Tuning a minibinder against LolA

The target was the outer membrane lipoprotein carrier protein LolA, from Eubacteriales.

Target sequence: MKKIAFFLPLMLLFAGCTAQEPAAENIREHFDTLAGFAAHVKIFSDFGNSALEYELDYAYNREGSDHLVLTAPEPVAGIEATIDGEESFLLRYGGAELEDGMPPVRGVTPADGVYWLLRELRESEPLELWGEPVNGTPALVLRYEGEADGVTVMRQVWLTKDGLQPLCAEVYADGTRALLITFSDYREGAALPEPISEQPAEPGAEAAPEQAGPPAE

Starting binder: RRRRDDDDDEERRRLFLRGAFYALSLPRDGDDDAEEALEFFEDFFENGGDRDLDEMEEMLERFERRR

Co-folded model of the target and the binder:
Amino acid sequence: MKKIAFFLPLMLLFAGCTAQEPAAENIREHFDTLAGFAAHVKIFSDFGNSALEYELDYAYNREGSDHLVLTAPEPVAGIEATIDGEESFLLRYGGAELEDGMPPVRGVTPADGVYWLLRELRESEPLELWGEPVNGTPALVLRYEGEADGVTVMRQVWLTKDGLQPLCAEVYADGTRALLITFSDYREGAALPEPISEQPAEPGAEAAPEQAGPPAE
Amino acid sequence: RRRRDDDDDEERRRLFLRGAFYALSLPRDGDDDAEEALEFFEDFFENGGDRDLDEMEEMLERFERRR
Repeated sequence: MKKIAFFLPLMLLFAGCTAQEPAAENIREHFDTLAGFAAHVKIFSDFGNSALEYELDYAYNREGSDHLVLTAPEPVAGIEATIDGEESFLLRYGGAELEDGMPPVRGVTPADGVYWLLRELRESEPLELWGEPVNGTPALVLRYEGEADGVTVMRQVWLTKDGLQPLCAEVYADGTRALLITFSDYREGAALPEPISEQPAEPGAEAAPEQAGPPAE
Repeated sequence: RRRRDDDDDEERRRLFLRGAFYALSLPRDGDDDAEEALEFFEDFFENGGDRDLDEMEEMLERFERRR
């Protein structure tokens, strides 16, 4: 009798909560084509009973290396880092350089947490994608799960719905939260300088004293 | 000729950067790592201004060994 026409809307409603969200492919394409961004970043490393918080200015450039400048805590303020692919982590301070490999477990430390979050946004399919408000503002949430260097890594990132700008992210290593990352002053640009802003307000160590001797001429 | 103080200042900055890399790359593993990270940060960066180069390097090696 007439029961067939009434069943369609119910099934669509159950799945429809995700129909209003951008497709994961659109989000990947947004981050893959992004020319660059600059932001102030706080990275909270949560290790059970204690934590360290770093603050830094971060610059992403699609055609170059990622760059950051630590701004807090004060003893390490002014240290710069350049992250060039998967292979090197270059630190600079007061004219000195230290080039080292990447951390042993990719993307679960303050050193490279943002770099690998951005890689995941560009390259990976999220396990889940949904909307929820953050302080009354609609946000898009993506959850990723994978493995790095023998560790199960889960990332959850909150984006603005309007413009897909990062708000914050959580990184879990083997089920324990390793990082809480927050973004502020986020701005996109096609030709951002290699550092977003050079704000080594003060080196935390001795300046490189130079001999003030007469010129050799 | 050149001054030893210039070489010592560059070496001090390199050891400083080595300590920064260690601190920034500390693993996400549990409470022991968190206590080590905070202890290292306090000792090396907050309390370390009076150390000479040998003391800085000895401290770094002690923490980096992780035995």

Every structure and binding outcome here came from prediction, and nothing was measured.

The first round made the replacements F21H and S25T in the binder's first helix. Phe21 had rested against the target's Phe89, Leu91 and Asp100, and Ser25 against its Pro103. With both applied, predicted binding was enhanced, and this design became the baseline. His21 kept the contact with target Asp100 and hydrogen-bonded to the Gly101 backbone, while Thr25 stayed on Pro103. The binder also shifted, bringing its Pro27 onto LolA's Pro104 and Val105 and its Arg28 into a hydrogen bond with Ser45. The added polar contacts may have helped, though neither replacement was tested alone.

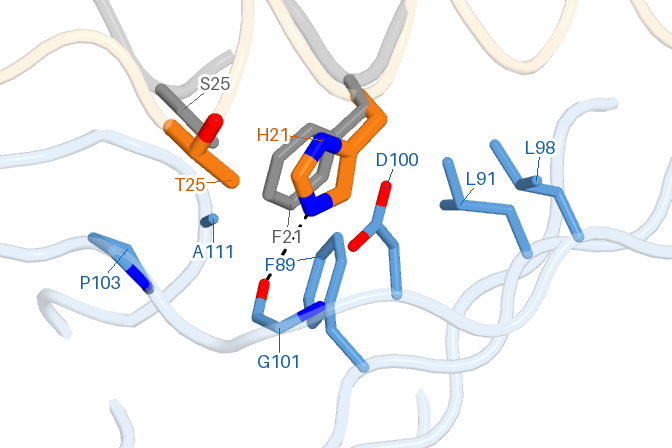
F21H and S25T, with old side chains in gray, new ones in orange, and target residues including Asp100, Gly101 and Pro103 in blue. The close-ups each come from a single predicted structure, whose polar contacts are dashed; the text goes by what most predictions agree on, which may be fewer bonds.

Round two combined H21F with L24M. Binder Leu24 had touched the target's Tyr54 and Ala111, with its backbone bonded to Thr109 and Ala111. The binder ended up binding worse in the prediction. Met24 added target Leu70 and Pro110, but Phe21, while regaining Phe89 and Leu91, gave up the bond to Gly101. Phenylalanine lacks histidine's ring nitrogens, which may account for the loss.

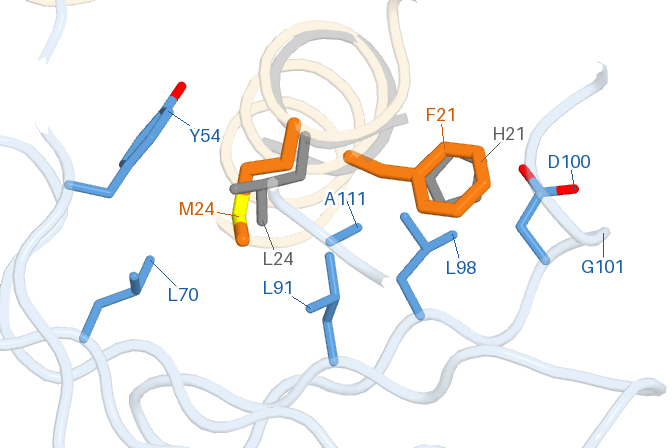
L24M and H21F near target Tyr54, Leu70, Asp100 and Gly101.

Round three introduced R14K and E35Y. Binder Arg14 had bonded to the backbone of target Glu97, and binder Glu35 had lain against target Phe47. What the prediction showed was much looser binding. Lys14 only grazed LolA, Tyr35 found no lasting partner, and the binder moved. The shorter lysine may have been unable to reproduce arginine's hydrogen bond.

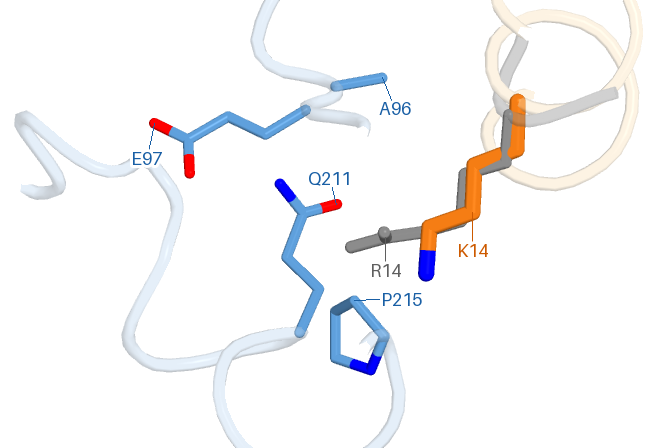
R14K beside target Ala96 and Glu97.

Round four tried A34Y and R67L. Binder Ala34 had sat on LolA's Phe47, while the terminal Arg67 had only brushed its Pro104. What this variant did to computed binding was reduce it sharply. Tyr34 still met Phe47 and Leu67 held nothing, but binder Arg28 lost its bonds to target Ser45 and Val108. A large ring in place of a methyl group may have disturbed the nearby binder loop.

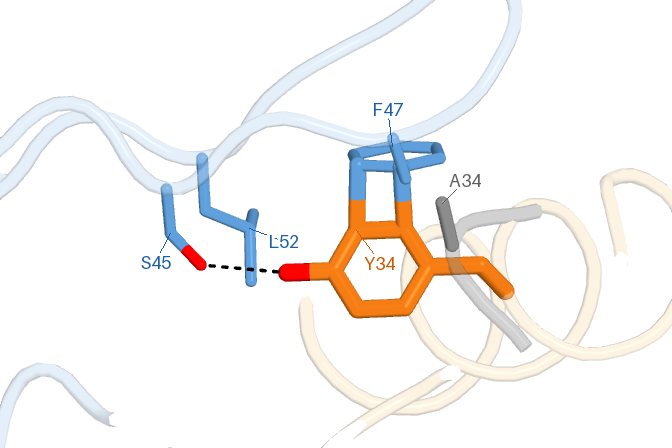
A34Y with target Ser45, Phe47 and Leu52, the old binder overlaid on the new pose.

In round five came L17W and P27G. Binder Leu17 had nestled among target Ile79, Leu91 to Tyr93, and Ala96 to Leu98, while binder Pro27 had met target Pro104 and Val105. The predicted outcome, compared with the baseline, was a heavy loss. The binder could not be placed reliably, so its new contacts were unknown. Tryptophan may have overfilled the leucine site, and glycine may have slackened the loop.

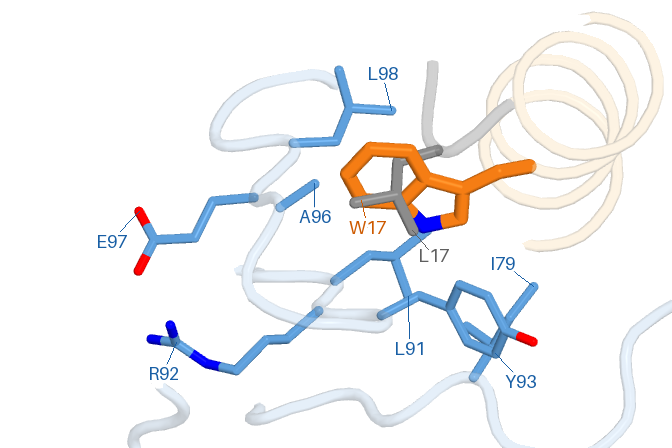
L17W among target Ile79, Leu91, Tyr93 and Leu98.

Round six paired R18Y with T25M. Binder Arg18 had skimmed LolA's Leu98, and Thr25 had leaned on its Pro103. With these applied, binding was predicted to be greatly reduced. Tyr18 settled on Leu98 and Met25 spread across target Phe89, Met102, Pro103 and Ala111, yet the binder's Pro27 and Arg28 lost contacts. Extra bulk on the helix perhaps came at the loop's expense.

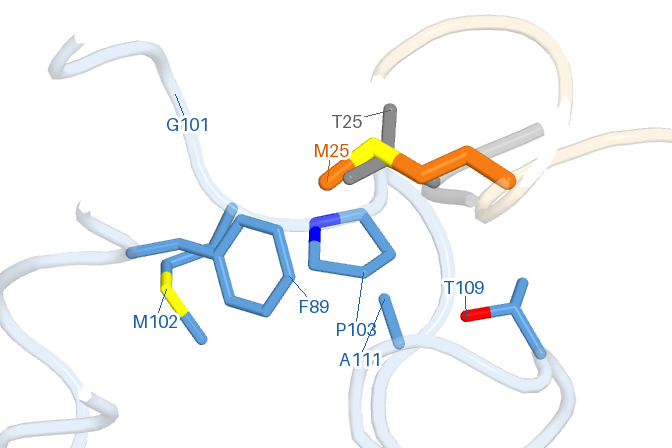
T25M near target Phe89, Met102, Pro103 and Ala111.

Round seven made L17Y and F41I, replacing the enclosed Leu17 and a second-helix ring that had touched target Leu52, Tyr54, Pro73 and Val76. The modelled binder ended up binding far worse. No trustworthy arrangement of the complex emerged. As with tryptophan, an aromatic ring may have been too large for position 17, although shrinking Phe41 could also have mattered.

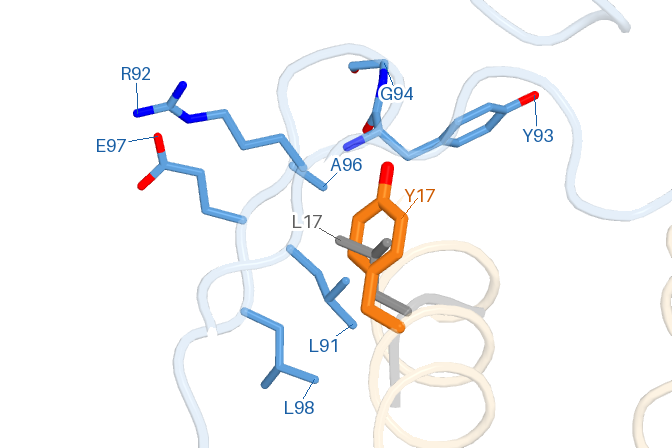
L17Y overlaid on the earlier design's pose, with target Leu91, Tyr93 and Leu98.

Round eight introduced L24Y and L26I. Binder Leu24 had lain against LolA's Tyr54 and Ala111, and Leu26 had hardly reached its Thr109. The prediction showed far looser binding. Tyr24 kept the backbone hydrogen bonds and reached target Leu70, but no longer packed against Ala111, and binder Phe41 came off target Tyr54. Ile26 remained peripheral. The rigid tyrosine ring may have fitted this nonpolar patch poorly.

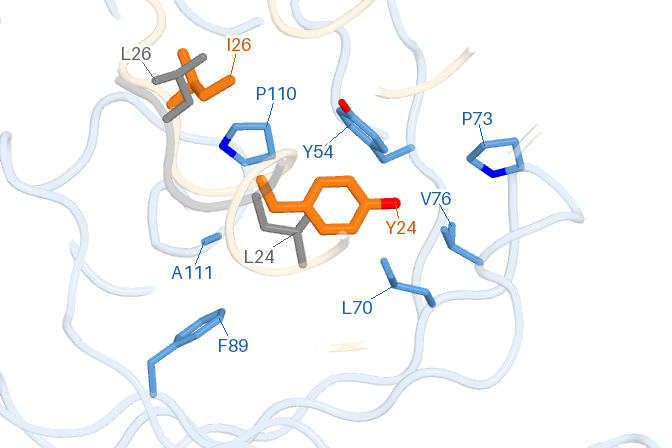
L24Y and L26I with target Tyr54, Leu70 and Ala111.

Round nine joined L24M to A34V, changing the leucine on target Tyr54 and Ala111 and the alanine on target Phe47. The effect on predicted binding was to reduce it greatly. Met24 added LolA's Leu70 and Val34 added its Ser50, but the binder loop let go of target Pro104, Val105 and Val108. Together with round four, this hinted that position 34 had little room to grow.

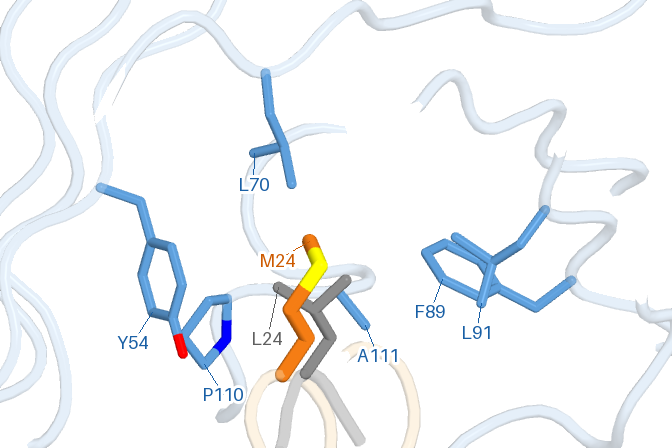
L24M among target Tyr54, Leu70, Pro110 and Ala111.

Round ten tested H21F and E35I. Binder His21 had touched LolA's Asp100 and bonded to its Gly101, and Glu35 had rested on its Phe47. Against the baseline, the computed outcome was a large loss. Phe21 again traded the hydrogen bond for nonpolar contacts, and Ile35 only grazed target Ser50 as the binder shifted. Isoleucine's branched side chain is also less favorable in a helix, which may have added to the cost.

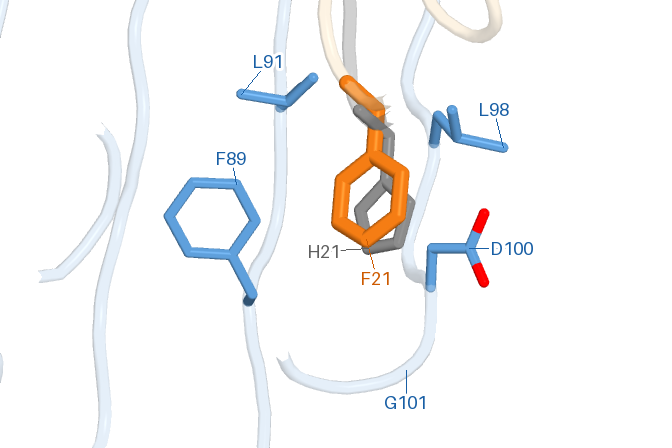
H21F beside target Phe89, Leu91, Asp100 and Gly101.

Round eleven brought L17A and E35V, replacing the leucine surrounded by target Ile79, Leu91, Tyr93 and their neighbors, and the glutamate on target Phe47. With both applied, expected binding was much reduced. Ala17 scarcely reached LolA, Val35 made no stable contact, and the binder slid. A methyl group probably left much of leucine's site empty.

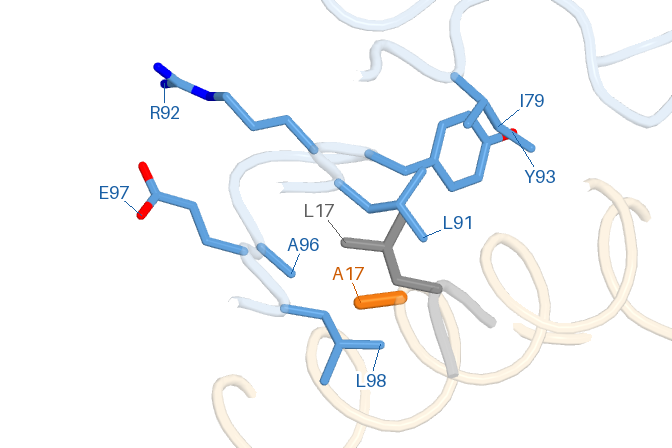
L17A among target Ile79, Leu91, Ala96 and Leu98.

Round twelve made R28K and E35L. Binder Arg28 had bonded to LolA's Ser45 and Val108 and touched its Pro110 and Ala178, while Glu35 had met its Phe47. The binder ended up with far worse predicted binding. In a shifted pose, Lys28 touched only target Thr176, and Leu35 moved to target Leu52. Positive charge alone may not have substituted for arginine's broad hydrogen-bonding tip.

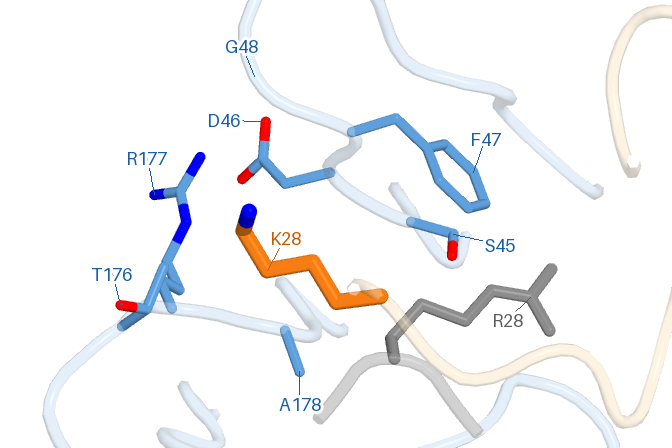
R28K near target Ser45, Thr176 and Ala178.

Round thirteen introduced H21F and T25N, at the histidine bonded to target Gly101 and the threonine on target Pro103. What followed was looser predicted binding. Phe21 packed against LolA's Phe89, Leu91, Leu98 and Asp100, and Asn25 bonded to its Thr109 as the binder moved. Those contacts apparently did not make up for the missing Gly101 bond and the rearranged loop.

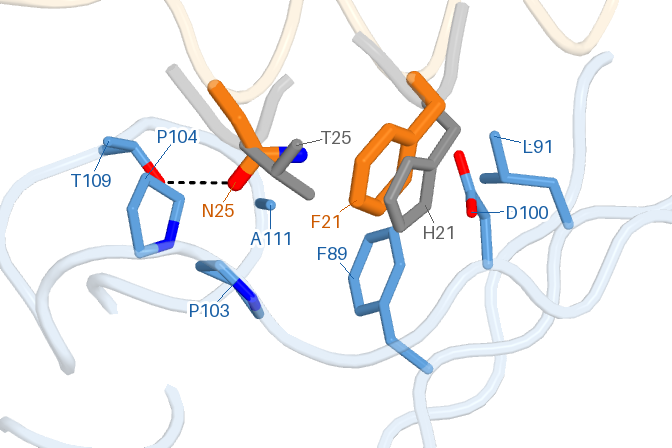
H21F and T25N with target Phe89, Asp100, Pro103 and Thr109.

Round fourteen tried A20R and P27A. Binder Ala20 had lightly touched LolA's Ile79 and Leu91, and Pro27 had lain on its Pro104 and Val105. What the variant did to modelled binding was cut it severely. There was no dependable pose to inspect, but a long, charged arginine would plausibly have been hard to accommodate facing those hydrophobic residues.

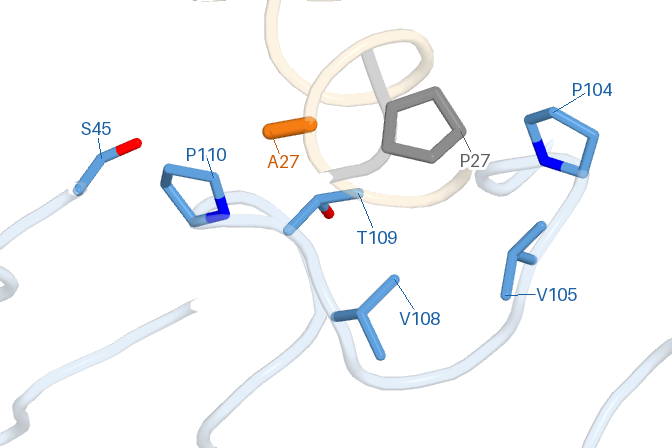
P27A overlaid on the earlier design's pose, near target Pro104 and Val105.

Round fifteen combined R28E and F41L. Binder Arg28 had tied the loop to LolA's Ser45 and Val108, and Phe41 had covered its Leu52, Tyr54, Pro73 and Val76. The predicted outcome was a steep loss from the baseline. The binder shifted, Glu28 held no steady contact, and Leu41 merely brushed target Pro75 and Val76. Two anchors had probably been weakened at once.

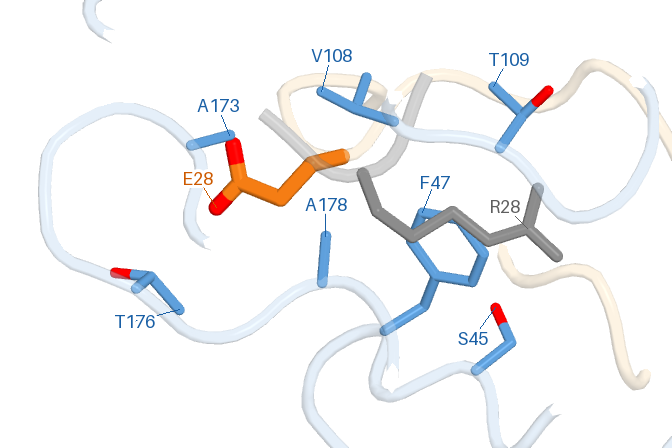
R28E near target Ser45, Val108 and Ala178.

Round sixteen paired F16L with F41Q. Binder Phe16 had touched LolA's Ile79 and Tyr93, and Phe41 the patch around its Leu52. With these applied, predicted binding was reduced. Leu16 made no lasting contact, and Gln41 only skimmed target Leu52 and Pro73. A polar amide was likely a poor match for that oily surface.

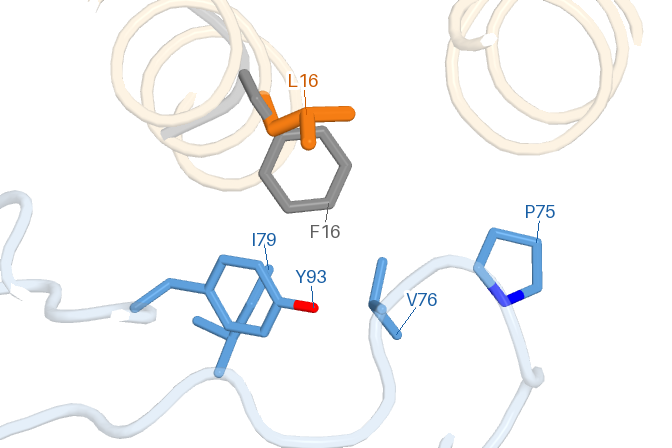
F16L with target Pro75, Val76, Ile79 and Tyr93.

Round seventeen made F16L and L24M, replacing the ring on target Ile79 and Tyr93 and the leucine on target Tyr54 and Ala111. The binder ended up binding better in the prediction and became the new baseline. Leu16 kept the ring's partners, and Met24 added target Leu70 and Pro110 while preserving its backbone bonds. As the binder shifted, its Pro27 came away, but its Ala23, Leu26 and Arg28 picked up target Tyr54, Phe47 and Asp46, respectively. Flexible methionine may have filled its site more fully. Both replacements had appeared in losing pairs, so their value may have depended on their partners or been masked by them.

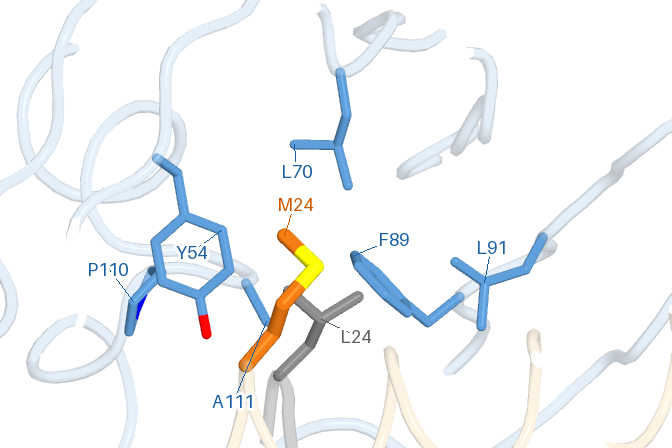
L24M surrounded by target Tyr54, Leu70, Pro110 and Ala111.

That design was the best overall. It carried F16L, F21H, L24M and S25T, and was predicted to bind far better than the start, with a confidently modelled interface.

Final binder: RRRRDDDDDEERRRLLLRGAHYAMTLPRDGDDDAEEALEFFEDFFENGGDRDLDEMEEMLERFERRR

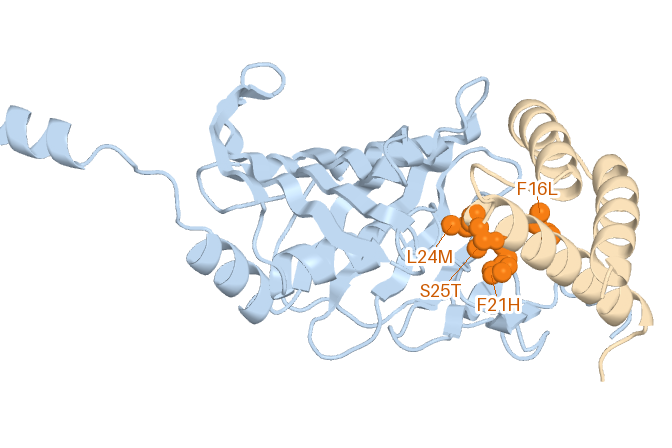
The whole final complex, with the target pale blue, the binder pale orange, and side chains that differ from the start as orange spheres.

Against LolA, the predictions favored a first helix with hydrophobic side chains of moderate size. That meant leucine at binder position 17 among target Ile79, Leu91, Tyr93 and Leu98, and leucine at 16 paired with methionine at 24, which reached target Tyr54, Leu70, Pro110 and Ala111. They also favored specific polar contacts: binder His21 bonded to the backbone of target Gly101, with Thr25 nearby, and binder Arg28 to the backbones of target Asp46 and Arg177. Binder Arg13, never varied, bonded to target Gly94. On the second helix, Leu38, Phe41, Phe44 and Phe45 covered the target's nonpolar surface of Phe47, Leu52, Tyr54, Pro73 and Pro75.

Because replacements came in pairs, the warnings remain inferences. The predictions disfavored aromatics or alanine at binder position 17, arginine at 20, a return to phenylalanine at 21, tyrosine at 24, larger residues at 34, and every tested departure from Thr25, Pro27, Arg28, Glu35 or Phe41. They favored side chains that fitted their sites while leaving the binder's loop engaged with the target.